Engineer: The target is the ribonuclease P protein component from a Bacteroidales bacterium: MDFGFPKHEKVCFKKDIDALLESGDVVFRYPLRVLYRNNTGSECHRALFTVPKKSFKRAVVRNLLKRRMREAYRHLKHLLGGEPFCDLMFIYVAKEIKDYGSIFSKMGEILVKIAGSGTKGNDLPAADAAEVL

The starting binder is a nanobody: EVQLVESGGGQVETGGSLRLSCQASGSTSSIYAMAWFRQRPGKEREFVATIDLRTGEATYGSSVKGRFTISRDNAKSTVYLQMNSLKPEDTAVYYCYAKARSSSSWGQGTQVTVSS

A model of the two together, with the target as the first chain:
């Protein structure tokens, strides 16, 4: 029954993915769509990276795009800060291969947007905020 | 909570340099990261640079890599953006961003204008 498909890989991973798909909030900055939700009790942000087989038939291309997203996330994830910790699912939605620089820039925009949701603080400035100085 | 004040913007000719400053005040000891974003007229906000305050590691958007340098002075709770070899495409309002433990904050922005 469990040969070649361990129980812990299915139960933990599938459950978390299902929760993201069912109830996750969405941030979209082409070429990335990101589902995220707070993970109560977690001690860190968790991420997974997906490239639809429907969009790219060759595994080498899908793995390239996943690596680009993972590397960008690794360098930018500190923008999420600490609590609240999130689960994040990054979905590559373009049908063309975007370069690392464009993926990196959009990742930065997404992570700041996610970090700002549900936290206290100011938003982008208005004229009144500038006068407080 | 954290408040941010940008300064150092202005007008400069193509090829010139400017140094932006962003001074943080308030609960600054809880800041995890600081970053610069910019918004060109009619465009979406664009990532420029960030520094991880836990590791000191800096990363840059591809359009500015090699020309811009982010740095910090922890004693003054300030980050800087040294902008060299400026191009007309760098014309934008530059915003400082900080992510603290339970809040995120933006500065009011400082205008940079690069003339031909």
């Amino acid at each position: 029954m469990d040969f070649g498909f361990p129980k812990h890989e299915k139960v933990c991973f599938k459950k978390d993915i299902d929760a993201l798909l069912e109830s996750g909030d969405v941030v979209f900055r082409y070429p990335l769509r990101v589902l995220y939700r707070n993970n109560t009790g977690s001690e860190c942000h968790r991420a997974l990276f997906t490239v639809p087989k429907k969009s790219f038939k060759r595994a080498v291309v899908r793995n390239l795009l996943k690596r680009r997203m993972r590397e960008a996330y690794r360098h930018l994830k500190h923008l999420l800060g600490g609590e609240p910790f999130c689960d994040l699912m990054f979905i590559y939605v373009a049908k063309e291969i975007k370069d690392y620089g464009s993926i990196f820039s959009k990742m930065g925009e997404i992570l700041v947007k996610i970090a700002g949701s549900g936290t206290k603080g100011n938003d982008l400035p208005a004229a009144d905020a500038a006068e407080v100085l | 909570e954290v408040q941010l004040v940008e300064s150092g913007g202005g007008q400069v000719e193509t090829g010139g340099s400017l140094r932006l400053s962003c001074q943080a005040s308030g609960s600054t000891s809880s800041i995890y990261a600081m970053a610069w974003f910019r918004q060109r007229p009619g465009k979406e906000r664009e990532f420029v640079a960030t520094i991880d305050l836990r590791t000191g590691e800096a990363t840059y958007g591809s359009s500015v890599k090699g020309r811009f340098t982010i740095s910090r002075d922890n004693a003054k709770s300030t980050v800087y953006l040294q902008m060299n070899s400026l191009k007309p495409e760098d014309t934008a309002v530059y915003y400082c961003y900080a992510k603290a433990r339970s809040s995120s904050s933006w500065g009011q922005g400082t205008q940079v204008t690069v003339s031909s």

With each chain numbered sequentially, how does it sit?

Analyst: All structures and outcomes here are model predictions, untested by experiment. The binder lies across two target helices. Its A33, T50 and D52 meet target H78, while framework F37, F47 and W106 cover a surface including target L76, F104 and V112. In CDR3, Y97 and K99 reach target L79 and L80.

Engineer: Classify the candidate with T50->I, S104->D and S105->Y as affinity-enhancing, affinity-reducing or neutral.

Analyst: Strongly affinity-reducing, by prediction. No reliable pose emerges. Isoleucine cannot keep the CDR2 hydrogen bond from T50 to target H78, and aspartate adds charge where CDR3 pairs with target K120's backbone, but no one substitution can be blamed.

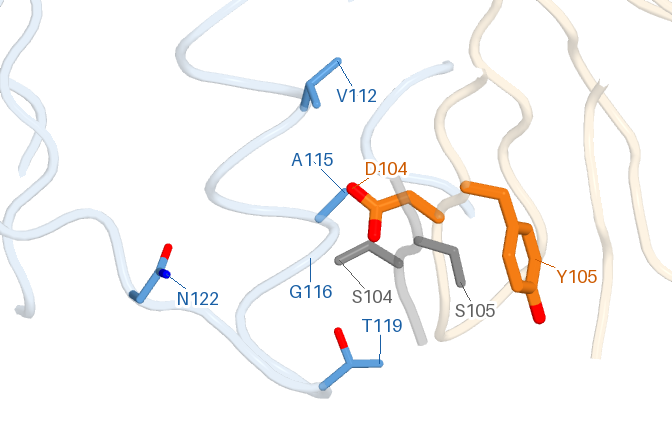
S104->D and S105->Y near target A115, G116 and N122, with old side chains gray, new ones orange and target residues blue. The close-ups each come from a single predicted structure, whose polar contacts are dashed; a bond that most other predictions lack is treated as absent in the text.

Engineer: Should I expect D52->I with S103->T to leave binding intact, or change it?

Analyst: Expect a change, much for the worse. The model cannot place this binder confidently. D52 rests against target H78, which may prefer a polar neighbor, while S103 only grazes the target.

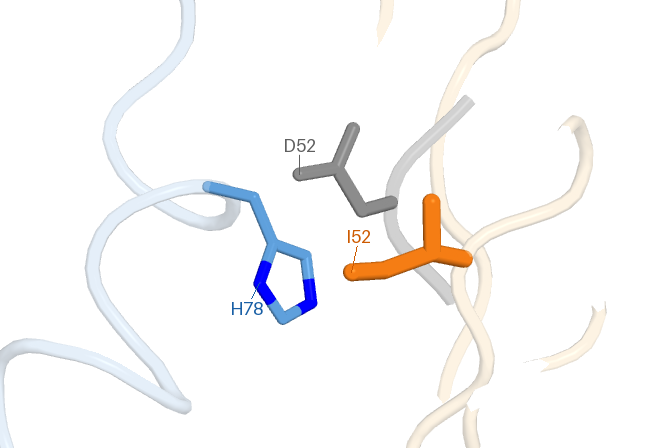
D52->I beside target H78.

Engineer: I only have budget for improvements. Does T50->V with S104->Y and S105->R qualify?

Analyst: It doesn't; predicted binding is flat. V50 gives up the hydrogen bond but packs against target H78 and L79. Y104 keeps its backbone bond and adds packing around target G116, while R105 finds no partner. Binder A33 loses target H78, so gains and losses may cancel.

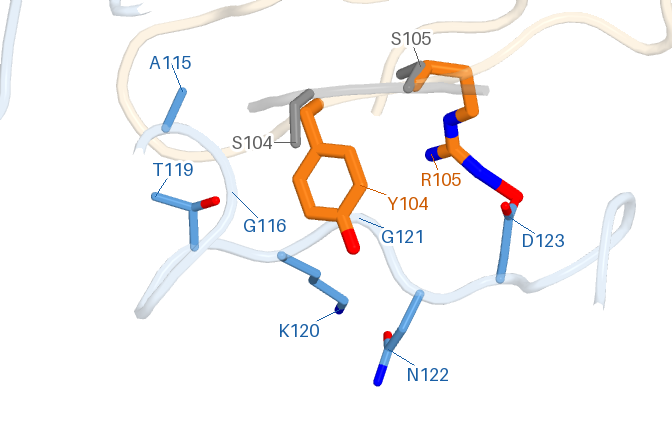
S104->Y and S105->R near target G116, K120 and G121.

Engineer: So if I introduce M34->Y, T59->G and S104->V, does binding go down?

Analyst: No, it is predicted to go up, and this becomes the working design. V104 trades the backbone bond to target K120 for packing on A115 and G116, a plausible fit for a compact hydrophobic group. G59 sheds most of threonine's contact with target H75 and F104, while binder E57 gains a hydrogen bond to H75. Position 34 makes no steady contact either way. The credit cannot be divided.

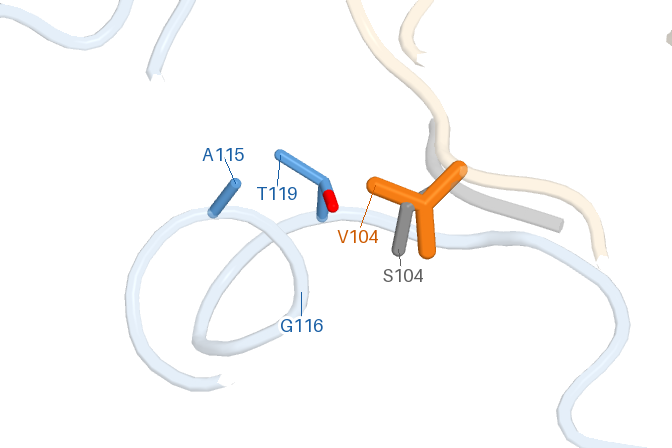
S104->V beside target A115, G116 and T119.

Engineer: What's the binding verdict on G59->D with Y97->F?

Analyst: Indifferent: no real predicted change, so neither is kept. D59 hydrogen-bonds to target H75, and F97 retains target V112 while adding L79. Binder F47 and S62 lose hydrogen bonds, perhaps offsetting that. The ring at 97 seems able to serve without its hydroxyl here.

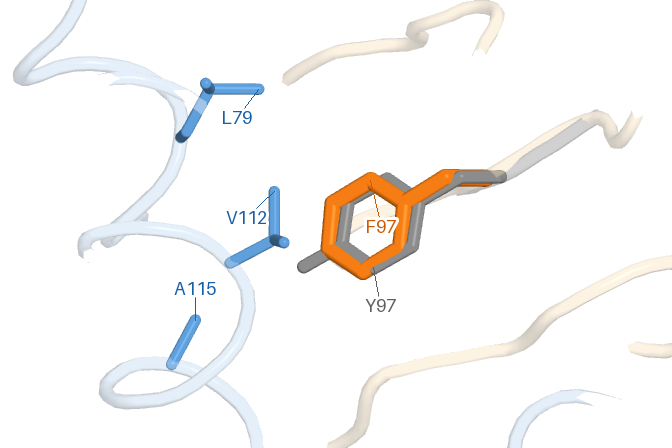
Y97->F near target L79, V112 and A115.

Engineer: Could you tell me how binding shifts, if at all, with A35->P and R101->F?

Analyst: It shifts far downward in the prediction. P35 packs closer to target L79, F101 skims target E83 as arginine did, and binder V104 loses target A115. These small changes hardly explain the drop, though proline could distort the strand at the end of CDR1.

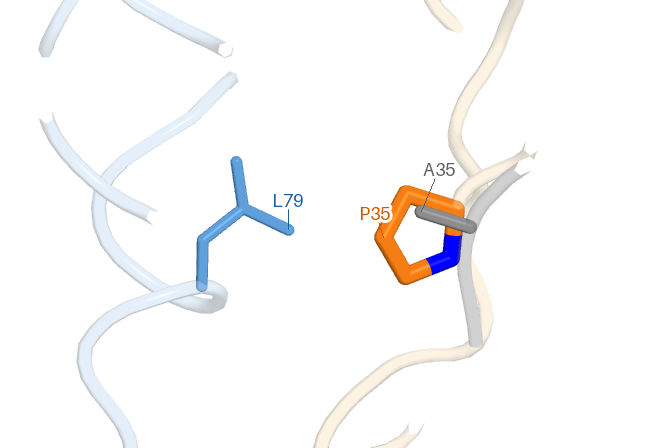
A35->P beside target L79.

Engineer: How would you classify D52->N with S103->G?

Analyst: As affinity-enhancing in the model, making this the working design. N52 stays against target H78, with aspartate's size but no charge, and G103 remains peripheral. Binder A33 gains target L79, and K99 hydrogen-bonds to target A115's backbone. Either a neutral amide or a more flexible CDR3 could be responsible.

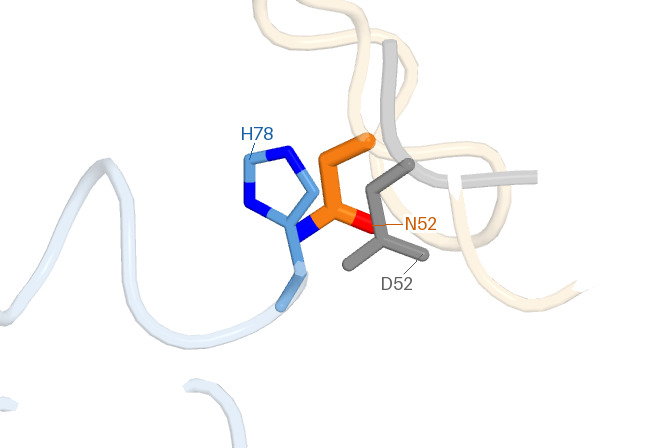
D52->N beside target H78.

Engineer: Should I expect Y32->D with R54->K to leave binding intact?

Analyst: Yes, predicted binding stays about level, and the working design stands. In CDR1, D32 loses most of tyrosine's packing on target G81 and G82, while K54 drops a faint contact with target M1. New framework packing on target L124 may compensate.

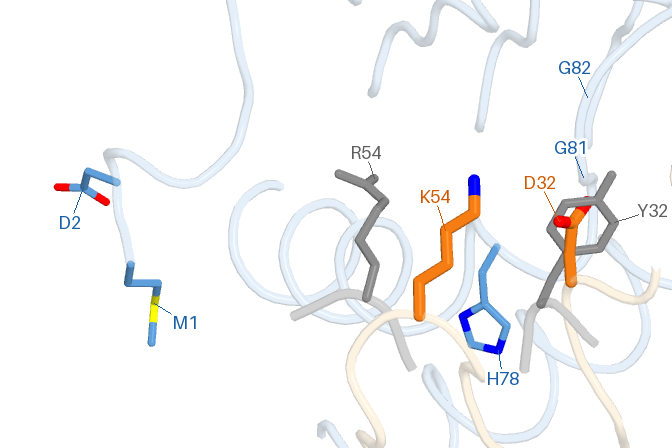
Y32->D and R54->K near target M1, G81 and G82.

Engineer: Does A58->P with S105->V qualify as an improvement?

Analyst: It qualifies; computed binding goes up, and both join the working design. Neither position touches the target steadily, before or after. Elsewhere, binder Y97 gains a hydrogen bond to target L79's backbone, and W106 packs on target L124. The benefit looks indirect, perhaps from steadier CDR2 or CDR3 conformations.

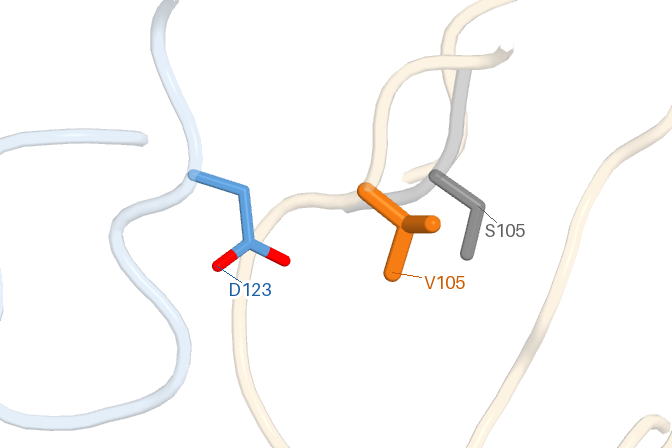
S105->V near target D123.

Engineer: If I introduce N52->Y and T55->Q, does binding go down?

Analyst: Yes, it is predicted to drop sharply, with no dependable pose. N52 sits against target F3 and H78, where a large ring may not fit. T55 only brushes F3, although its substitution could contribute.

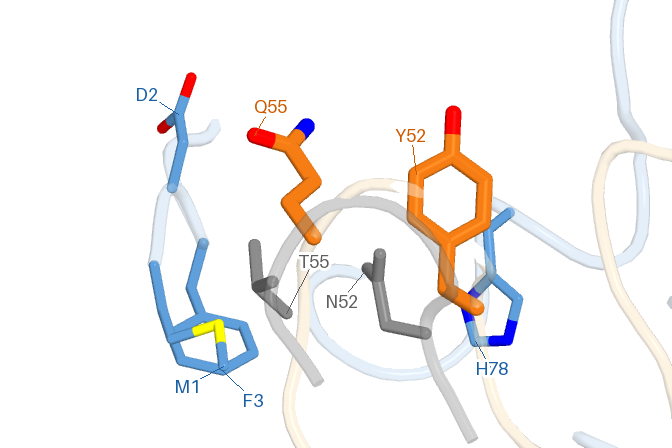
N52->Y and T55->Q near target F3 and H78.

Engineer: What's the verdict on T55->I with V105->Y?

Analyst: Unfavorable: much weaker predicted binding. I55 turns a glancing contact into packing on target M1 and F3, Y105 stays unengaged like valine, and binder T50 loses its packing on target H78. Contact with the target's N-terminus may be a poor trade for contact with its helix.

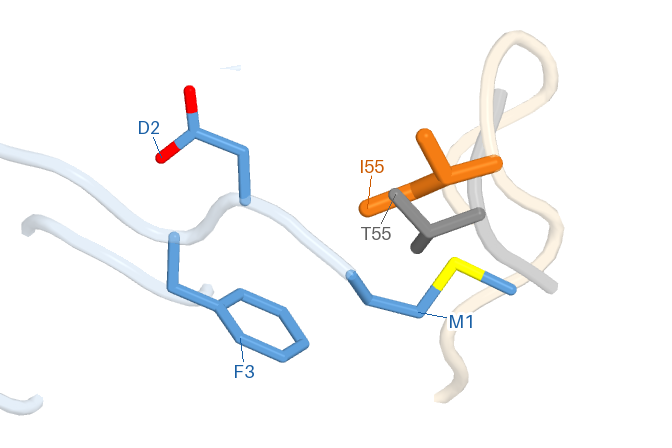
T55->I beside target M1, D2 and F3.

Engineer: How does binding shift with E57->N, K99->R and V104->A?

Analyst: Steeply downward, the model says. R99 hydrogen-bonds to target L80's backbone but loses lysine's bond to A115. A104 no longer packs on target A115 and G116, and N57 swaps a light touch on target H75 for one on F3. Binder Y32, A33 and T50 also lose contacts, suggesting a general loosening.

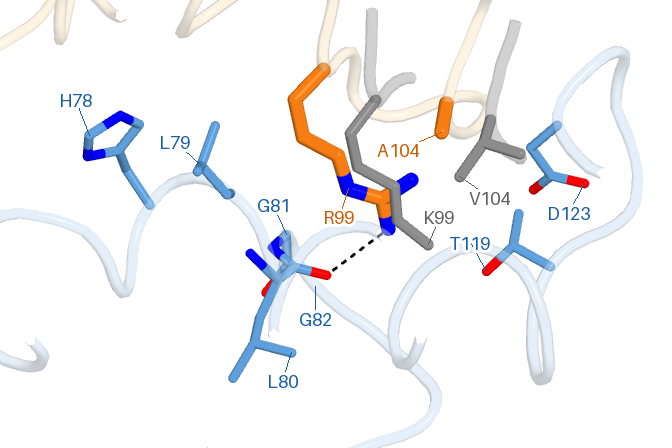
K99->R and V104->A near target L80, G81 and T119.

Engineer: Classify Y32->I with Y97->D.

Analyst: Predicted to be strongly affinity-reducing. No credible complex results. Y32 covers the target's G81 and G82 loop, while Y97 packs on target V112 and bonds to L79's backbone. Since losing the ring at 32 was tolerated earlier, I suspect the charge beside those hydrophobic residues more.

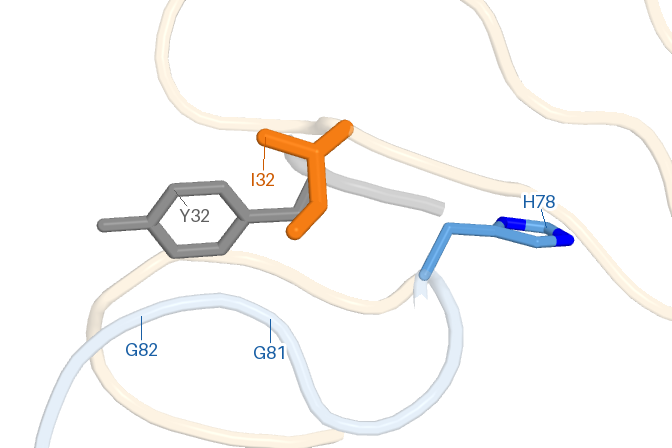
Y32->I overlaid on the working design's pose, near target H78, G81 and G82.

Engineer: Would T50->Q with I51->L leave binding intact, or change it?

Analyst: Change it, greatly for the worse in the prediction, leaving the pose uncertain. T50 packs on and hydrogen-bonds to target H78, which I51 scarcely touches. Similar-sized valine was tolerated at 50, so glutamine may be too long, though L51 could also disturb CDR2.

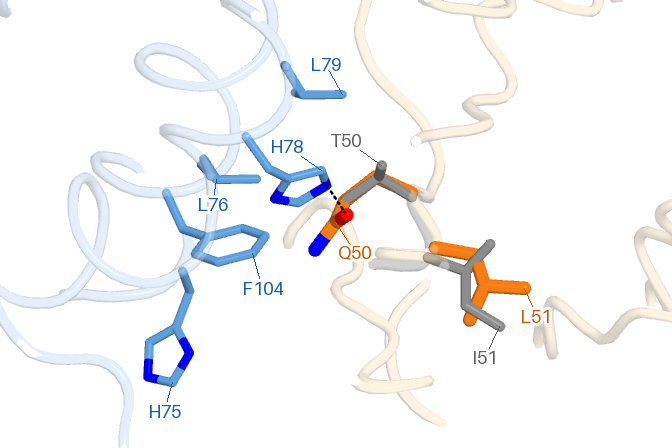
T50->Q and I51->L near target H75, H78 and L79.

Engineer: Does A33->S with Y97->D earn a place in my budget?

Analyst: It doesn't; predicted binding falls a long way, without a trustworthy pose. Serine puts a hydroxyl where A33 packs on target H78 and L79, and aspartate again removes the ring from target V112. The repeat casts suspicion on D97 without isolating it.

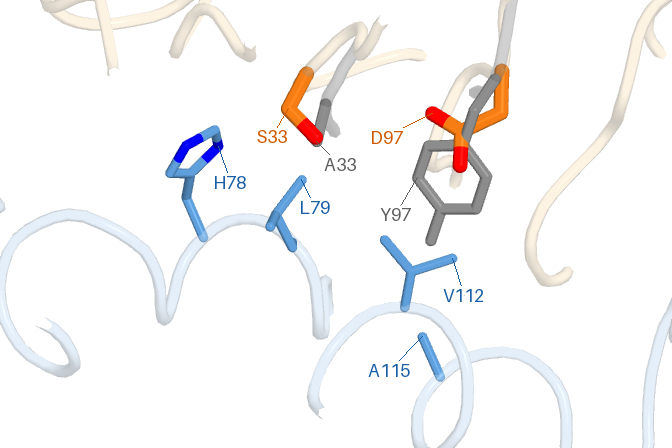
Y97->D and A33->S overlaid on the working design's pose, near target H78, L79 and V112.

Engineer: So with Y32->E and N52->L, does binding go down?

Analyst: Yes, the model has it dropping heavily. E32 keeps target G81 and hydrogen-bonds to G82's backbone. L52 keeps target H78 but loses F3, and binder K99 loses its bond to target A115. This fits a preference for a small polar residue at 52, though E32 may share the cost.

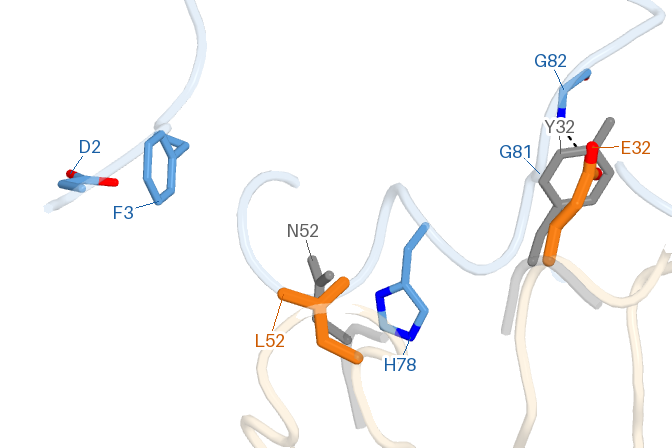
Y32->E and N52->L near target F3, H78, G81 and G82.

Engineer: What's the binding verdict on Y97->T with V105->D?

Analyst: Unfavorable: far weaker computed binding, and no settled pose. Threonine is probably too short to span target L79 and V112 as tyrosine does. V105 has no steady contact to lose, but aspartate there might be repelled by target D123.

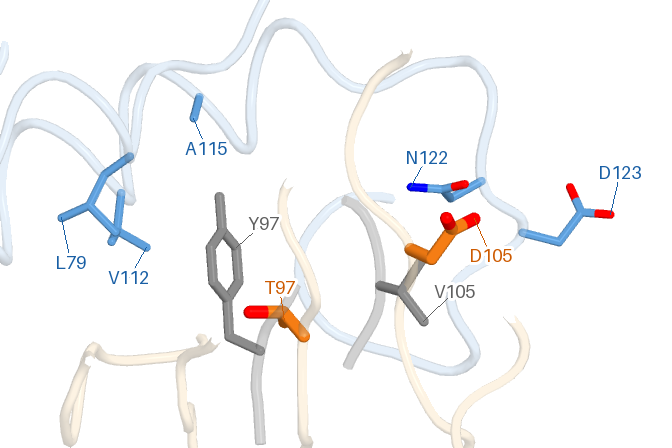
Y97->T and V105->D near target L79, V112 and D123.

Engineer: Can you tell me how binding shifts with G59->D and K99->Y?

Analyst: Far downward, as modelled, with no convincing pose. G59 barely reaches target F104, and aspartate there was tolerated in an earlier design. That points tentatively to Y99, whose rigid ring may not copy lysine's packing on target L80 and G81 and its bond to A115.

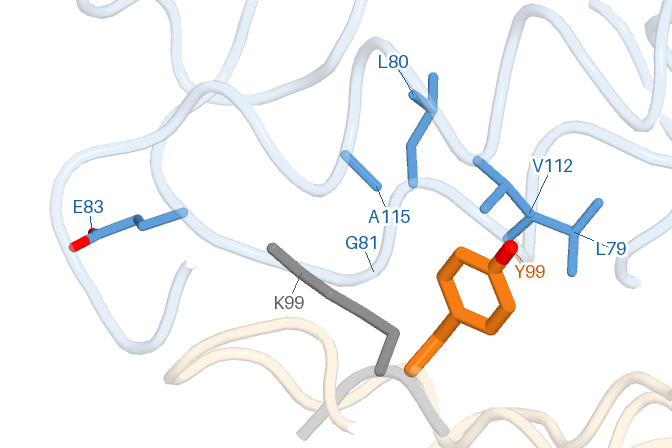
K99->Y overlaid on the working design's pose, near target L80, G81 and A115.

Engineer: Which design is best overall?

Analyst: The one carrying M34->Y, D52->N, A58->P, T59->G, S103->G, S104->V and S105->V. It is predicted to bind far better than the start, with a confidently modelled interface: EVQLVESGGGQVETGGSLRLSCQASGSTSSIYAYAWFRQRPGKEREFVATINLRTGEPGYGSSVKGRFTISRDNAKSTVYLQMNSLKPEDTAVYYCYAKARSGVVWGQGTQVTVSS

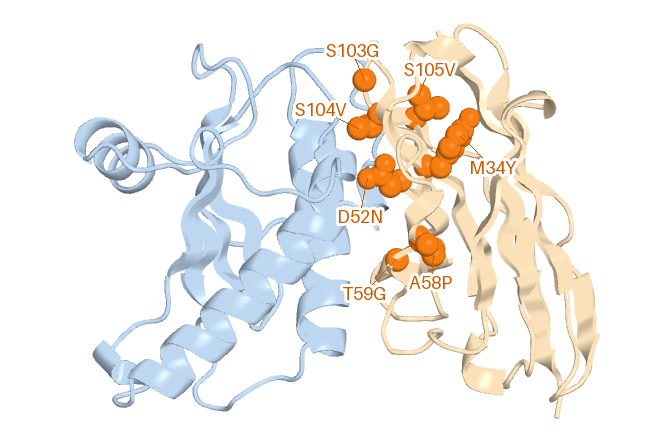
The final complex, with the target pale blue, the binder pale orange and side chains that differ from the start as orange spheres.

Engineer: What does this target want from a binder?

Analyst: The predictions favor compact side chains around target H78 and L79: alanine at binder 33, threonine or valine at 50, and small, polar asparagine at 52. They favor an aromatic ring at 97 against target V112, lysine at 99 reaching from target L80 to A115's backbone, and valine at 104 on target A115 and G116. Framework F37, F47 and W106 supply broad hydrophobic cover from target F104 to P125.

They argue against longer side chains at 50, hydrophobic or bulky ones at 52, short polar ones at 97, replacing K99, and proline at 35. Extra contacts alone need not help, while positions off the interface may matter. Because every candidate combines substitutions, each of these preferences remains an inference.